Tuning a nanobody against a bacterial glutaredoxin

The starting design is a 124-residue nanobody, modelled with its framework and binding loops (CDRs) cupped around a helix of its target, a glutaredoxin from Pseudomonadota. Every structure and binding verdict here comes from computation rather than measurement.

Target sequence: MTNVIMYKTPICPYCTKAKGLLQRKGITNITEIDISTSDALREEMLTRSGGRKTVPQIFIGSTHVGGCDDLYELDRQGGLDKLLEGLSSNALK

Starting nanobody: QVQLVESGGGLVQAGGSLRLSCAASGFTSSIDTMAWFRRAPGKEREFVAAIKLADGKTFYTDSVKGRFTISRDHAKNTVSLQMNSLRPEDTAVYYCAALVLTEIQNSIKPSLYWGQGTRVTVSA

Computed backbone of the complex, before any changes:
Amino acid sequence: MTNVIMYKTPICPYCTKAKGLLQRKGITNITEIDISTSDALREEMLTRSGGRKTVPQIFIGSTHVGGCDDLYELDRQGGLDKLLEGLSSNALK
Amino acid sequence: QVQLVESGGGLVQAGGSLRLSCAASGFTSSIDTMAWFRRAPGKEREFVAAIKLADGKTFYTDSVKGRFTISRDHAKNTVSLQMNSLRPEDTAVYYCAALVLTEIQNSIKPSLYWGQGTRVTVSA
């Protein structure tokens, strides 16, 4: 089980774009948290991201990747594959 | 029993300083992040500052950068917010929050805990 969490809203083109990249990497079990449903979830995102107000906010394991642009930049640098490889090793059960 | 206790609020003149403190107790899991939020009259609660307890990395909303400093105290699970150059618009109830990340099998479940708040009033 891969622990990938994405904070999002219902209408979010960048959330869709970020999800697409993760799916192309083989990640199919993304926990999506819709922050439009409660102030508590929005405040959770703000605290965990250190005040980032925008969506998406993407967490892979305990690592805060950031938003869509951050995810794509991490992938371009080769860091996304490495991060996901570490998560796959932890998820072998 | 989990508890967050804020202290240090009060009345101060514009340009003055206050230091808020928050002590967390009763947590059986490690706290990942401690943060300060504030609620001004008629407004929603807004993020002010946060600190990752493991490595001390800090975060601030733009309106407080350079004036407020969040830090970890020597006491475990205790943080302070040093507020300098206070302005009337900083008037609010300030809330401490603690984020716990719980591992359940192959998942991480975040939980956010709140204090009761401490009032800061900045007079012109």

Numbering is sequential along each chain and follows no antibody scheme. In the binder's framework, F37 and W114 meet target E43, R45 forms a salt bridge with it, and F47 covers target L46, G50 and G51. Binder T33 in CDR1 touches target T47, while K52 in CDR2 hydrogen-bonds to the backbone of target R48. CDR3 lies along target E43, E44, T47 and R48 and reaches the target's N-terminus. Each step mutates the parent sequence, meaning the best design so far.

1. Problem: Could you say whether L99W is a favourable change for binding the target? Solution: No, it is predicted to be strongly unfavourable. In CDR3, L99 rests against target T47 and R48. With tryptophan there, the nanobody has no reliable placement, so the new contacts are unknown. The large indole ring may not fit a space that suits leucine. The parent sequence keeps L99.

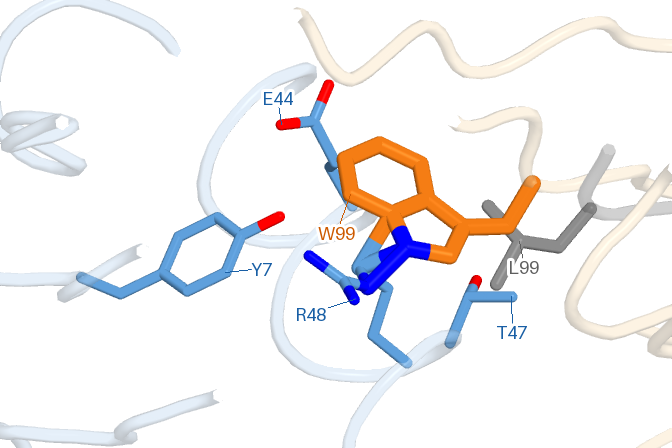
L99W beside target Y7, E44, T47 and R48, with the old side chain in gray, the new one in orange and target residues in blue. The close-ups each come from a single predicted structure, whose polar contacts are dashed; only those that persist from model to model count as bonds in the text.

2. Problem: Is L101W an upgrade over the parent sequence for binding? Solution: No, it is a large predicted downgrade. L101, also in CDR3, lies against target R48, whose side chain offers a nonpolar stem as well as a charged tip. Tryptophan can stack on arginine in principle, but this complex is too uncertain to show any such contact. Excess bulk is a plausible cause, and L101 stays.

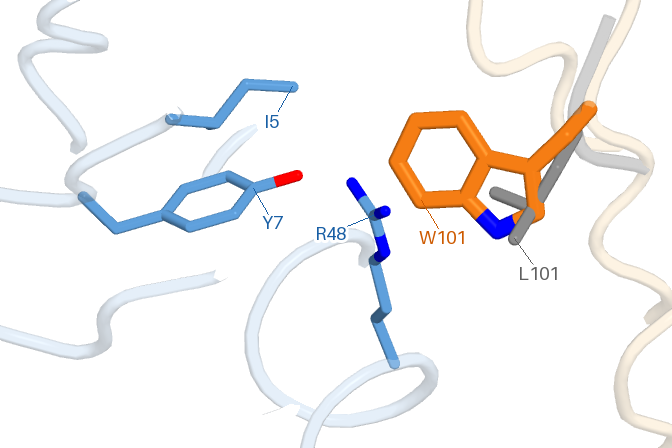
L101W laid onto the parent's pose, near target I5, Y7 and R48.

3. Problem: Could L101Y weaken the interaction with the target? Solution: Yes, it is expected to weaken it greatly. The leucine that meets target R48 becomes an aromatic ring with a hydroxyl, and the binding arrangement is again unresolved. Tyrosine is smaller than tryptophan, so a flat, rigid shape may be as troublesome here as size. The mutation is dropped.

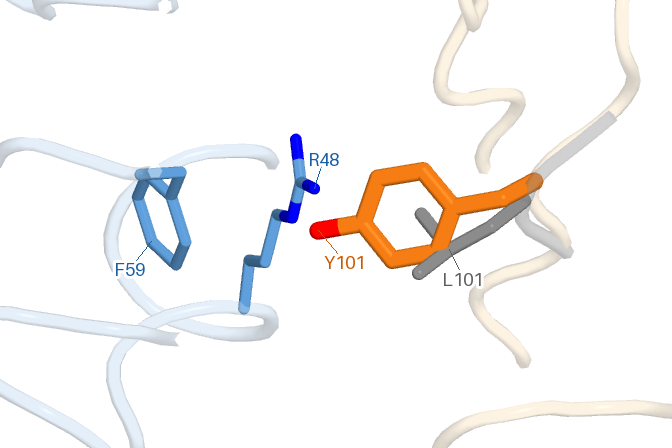
L101Y overlaid on the parent's pose, with the target's R48 and F59.

4. Problem: Which label fits P110H: beneficial, detrimental or neutral? Solution: Detrimental, according to the prediction. P110 in CDR3 sits against target E44. Histidine could hydrogen-bond to a glutamate, but no dependable docking emerges to support that. Proline restricts the backbone, so replacing it may loosen the loop while adding a larger, polar ring. P110 remains.

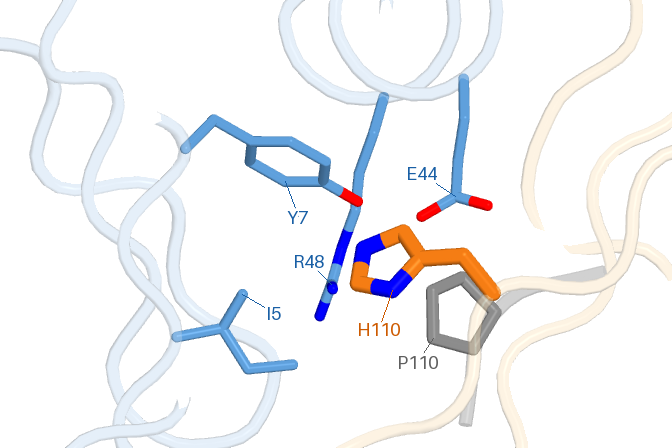
P110H laid onto the parent's pose, among target I5, Y7, E44 and R48.

5. Problem: Is E103L a favourable change for binding? Solution: Yes, it is predicted to be highly favourable. Neither the glutamate nor the leucine at this CDR3 position touches the target consistently at this step, so direct contacts do not explain the gain. Removing a negative charge might ease the approach to an acidic face of the target, or alter how the loop settles. E103L joins the parent sequence.

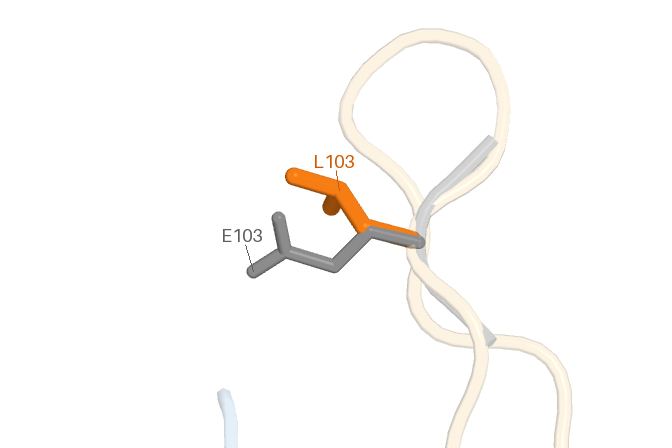
E103L, with no target residue close enough to be drawn.

6. Problem: Does L101D upgrade the new parent sequence? Solution: No, it is a steep downgrade in computed binding. Leucine's contact with target R48 gives way to a complex with no trustworthy geometry. Although aspartate complements arginine's charge, it is short and costly to strip of water. The position seems to need nonpolar contact more than an opposite charge, and leucine is retained.

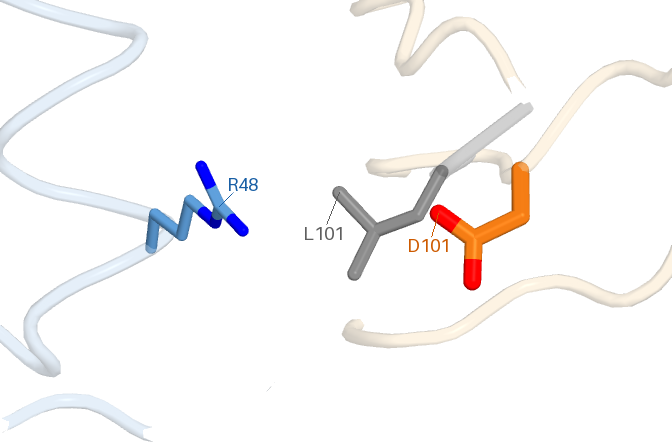
L101D superimposed on the parent's pose, next to target R48.

7. Problem: Might N106T weaken the interaction? Solution: Yes, weaker binding is predicted. N106 in CDR3 only grazes target M1, T2 and N3, whereas threonine settles more firmly against M1. That closer contact does not account for the decline. Threonine branches next to the backbone and may disfavour the shape this part of the loop needs. The mutation is not kept.

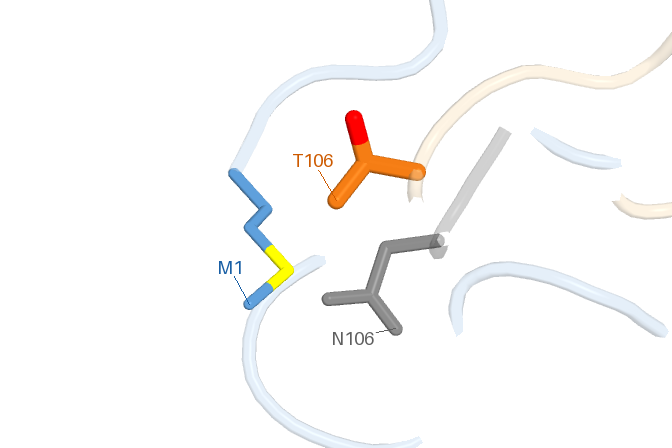
N106T beside target M1.

8. Problem: Is L99D beneficial, detrimental or neutral? Solution: Severely detrimental to predicted binding. Leucine covers target T47 and R48, while the aspartate variant cannot be placed with any certainty. Taken with L99W, this suggests that the site wants a medium-sized hydrophobic side chain, and that the nearby arginine does not compensate for burying a charge. L99 stays.

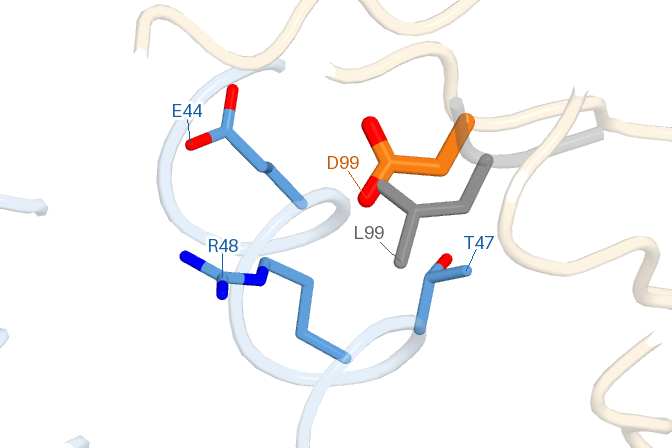
L99D with target E44, T47 and R48.

9. Problem: Would you call N106D a favourable change? Solution: It is predicted to be neutral, neither favourable nor harmful. Asparagine's faint contact with the first residues of the target becomes a firmer one between aspartate and target M1. The two side chains have nearly the same shape, which suggests that charge matters less than geometry here. The parent sequence is unchanged.

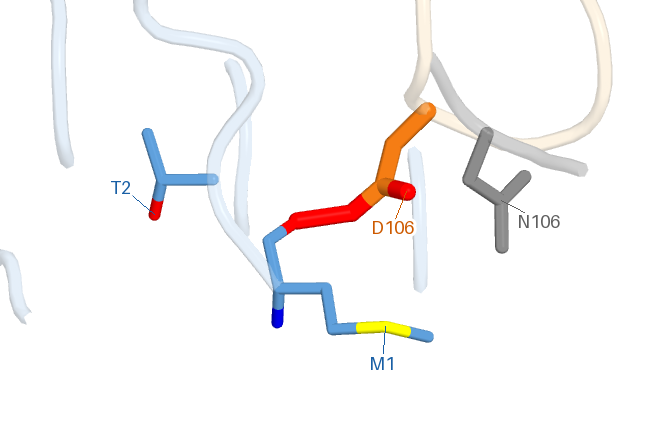
N106D near target M1 and T2.

10. Problem: Is L112K an upgrade for binding? Solution: No, it is modelled as a major downgrade. L112, late in CDR3, nestles against target E43 and T47. Lysine might seem a natural partner for that glutamate, but the variant finds no convincing position on the target. Binder R45 already pairs with target E43, so lysine probably sacrifices useful hydrophobic surface for a redundant charge. L112 is retained.

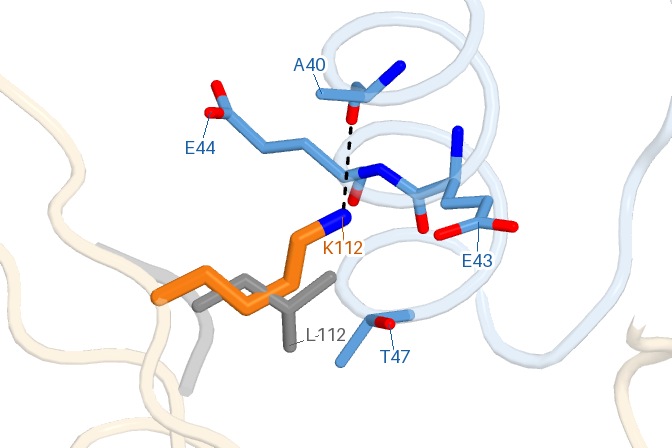
L112K alongside target A40, E43, E44 and T47.

11. Problem: Could F59M weaken the hold on the target? Solution: Yes, it is expected to. Binder F59 in CDR2 lies over target G50, as does the methionine. Elsewhere, binder P110 gains contact with target R48, while binder K52 loses its hydrogen bond to that residue's backbone. The mutation appears to shift neighbouring contacts, though these shifts alone do not establish why it fares worse. F59 stays.

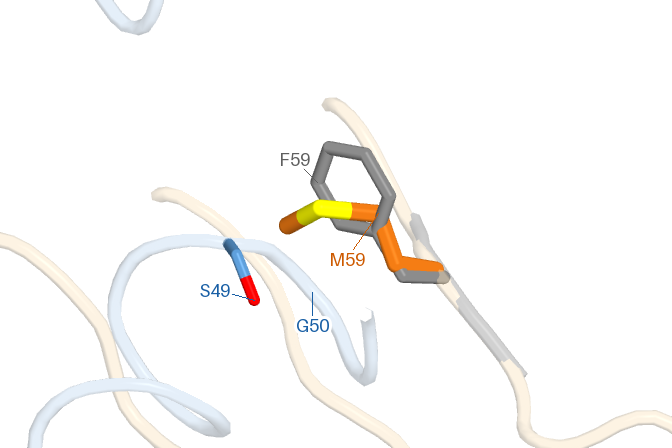
F59M next to target S49 and G50.

12. Problem: Should N106G be labelled beneficial, detrimental or neutral? Solution: Beneficial, as computed. Asparagine brushes target M1, T2 and N3, glycine just skims M1 and N3, and binder L99 loses its contact with target T47. Added contact therefore cannot explain the gain. Glycine allows backbone angles that other residues resist and may relax CDR3, a reading consistent with threonine's decline and aspartate's neutrality. The parent sequence becomes E103L+N106G.

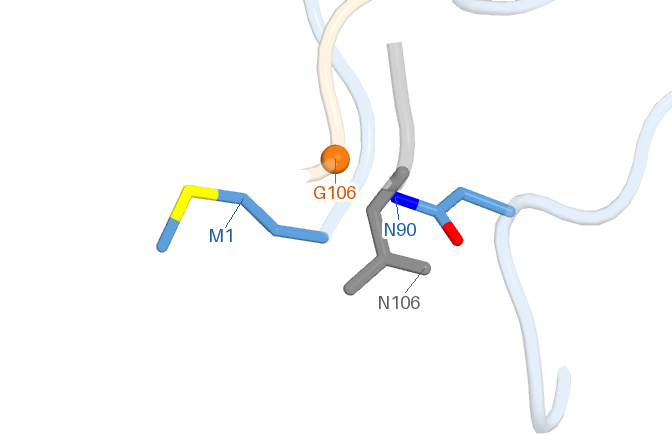
N106G with target M1 and N90.

13. Problem: Could you say whether S107Q favours binding? Solution: Yes, the prediction is favourable. S107 in CDR3 sits against target N3, while glutamine makes only glancing contact with target N3 and T31. Its neighbour, binder I108, now reaches target I5 in a strand. The benefit may be indirect, with the loop shifting to bring two hydrophobic side chains together. S107Q is carried forward.

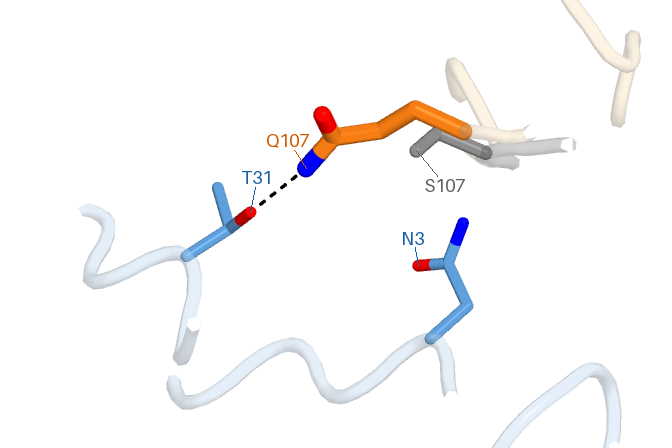
S107Q beside target N3 and T31.

14. Problem: Is L101I an upgrade over this parent sequence? Solution: No, it is a predicted downgrade. Isoleucine keeps leucine's contact with target R48, so no lost partner explains the result. The two are equal in size, but isoleucine branches closer to the backbone and may fit less comfortably. Together with the aromatic and acidic variants, this points to a preference for leucine's particular shape, and L101 is kept.

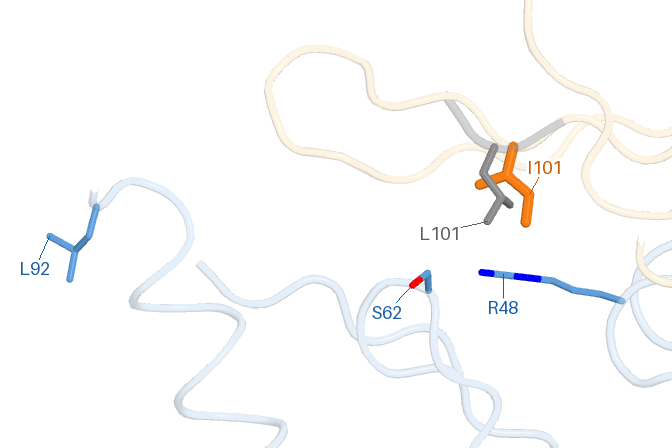
L101I among target R48, S62 and L92.

15. Problem: Could Q107P weaken the interaction? Solution: Yes, the modelled interaction is much weaker. Proline, like glutamine, lightly touches target N3 and T31, and it also grazes T2. The losses fall on nearby contacts that the parent sequence has by now: binder L103 and I108 both leave target L92, and the backbone hydrogen bond from binder G106 to target N3 disappears. Proline's ring probably forces the loop into a different shape. Q107 stays.

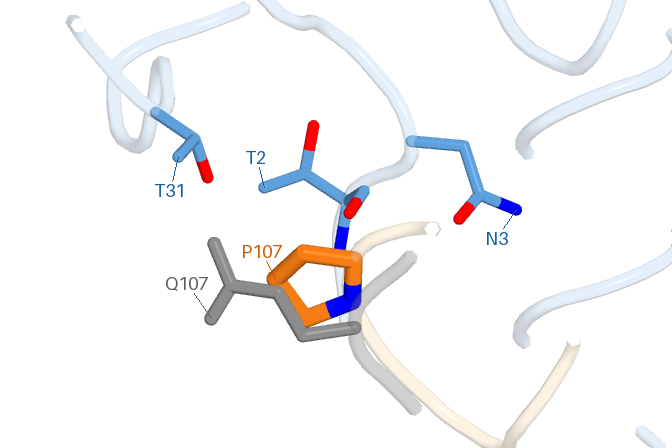
Q107P near target T2, N3 and T31.

16. Problem: Which describes F59S: beneficial, detrimental or neutral? Solution: Neutral, with about the same predicted binding. Serine still meets target G50, although binder K52 loses its hydrogen bond to the backbone of target R48. Neither the aromatic ring nor that bond seems essential, so the bond's loss is unlikely to be the whole explanation for F59M. The contacts leave the difference between serine and methionine unexplained. The parent sequence keeps F59.

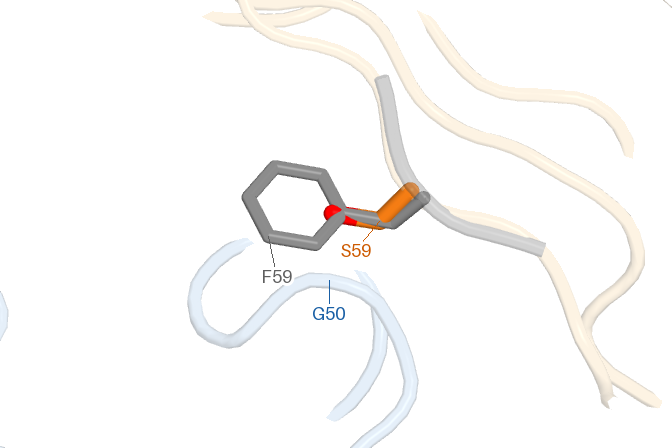
F59S beside target G50.

The best design overall is E103L+N106G+S107Q. It is predicted to bind far better than the starting nanobody, and its interface is modelled with confidence.

Final nanobody: QVQLVESGGGLVQAGGSLRLSCAASGFTSSIDTMAWFRRAPGKEREFVAAIKLADGKTFYTDSVKGRFTISRDHAKNTVSLQMNSLRPEDTAVYYCAALVLTLIQGQIKPSLYWGQGTRVTVSA

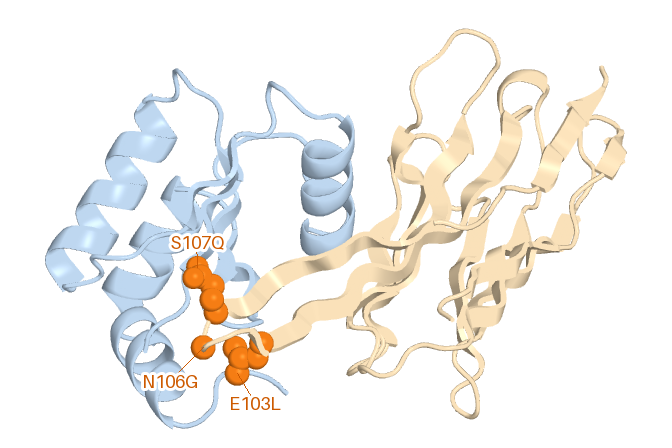
The whole final complex, with the target in pale blue, the binder in pale orange and the residues changed by E103L+N106G+S107Q as orange spheres.

What does this target want from a binder? The predictions favour compact, nonpolar side chains along the helix that carries target E43, E44, T47 and R48: leucine at binder positions 99, 101 and 112, and proline at 110. Binder F37, F47 and W114 extend this cover, and binder R45 supplies a salt bridge to target E43, though none of these framework residues is tested by mutation.

Toward the target's termini, the predictions favour leucine over glutamate at binder position 103, flexible glycine at 106 and glutamine at 107. In that combination, binder L103 and I108 meet target L92, I108 also reaches target I5, and the backbone of binder G106 hydrogen-bonds to target N3. Binder position 59 accepts phenylalanine or serine about equally, but fares worse with methionine.

The predictions argue against aromatic bulk at binder positions 99 and 101, and against trading the leucines at 99, 101 or 112 for a charge, even when an opposite charge lies close by on the target. They also disfavour changes likely to disturb the fit or shape of CDR3: isoleucine at 101, threonine at 106, histidine at 110 and, especially, proline at 107.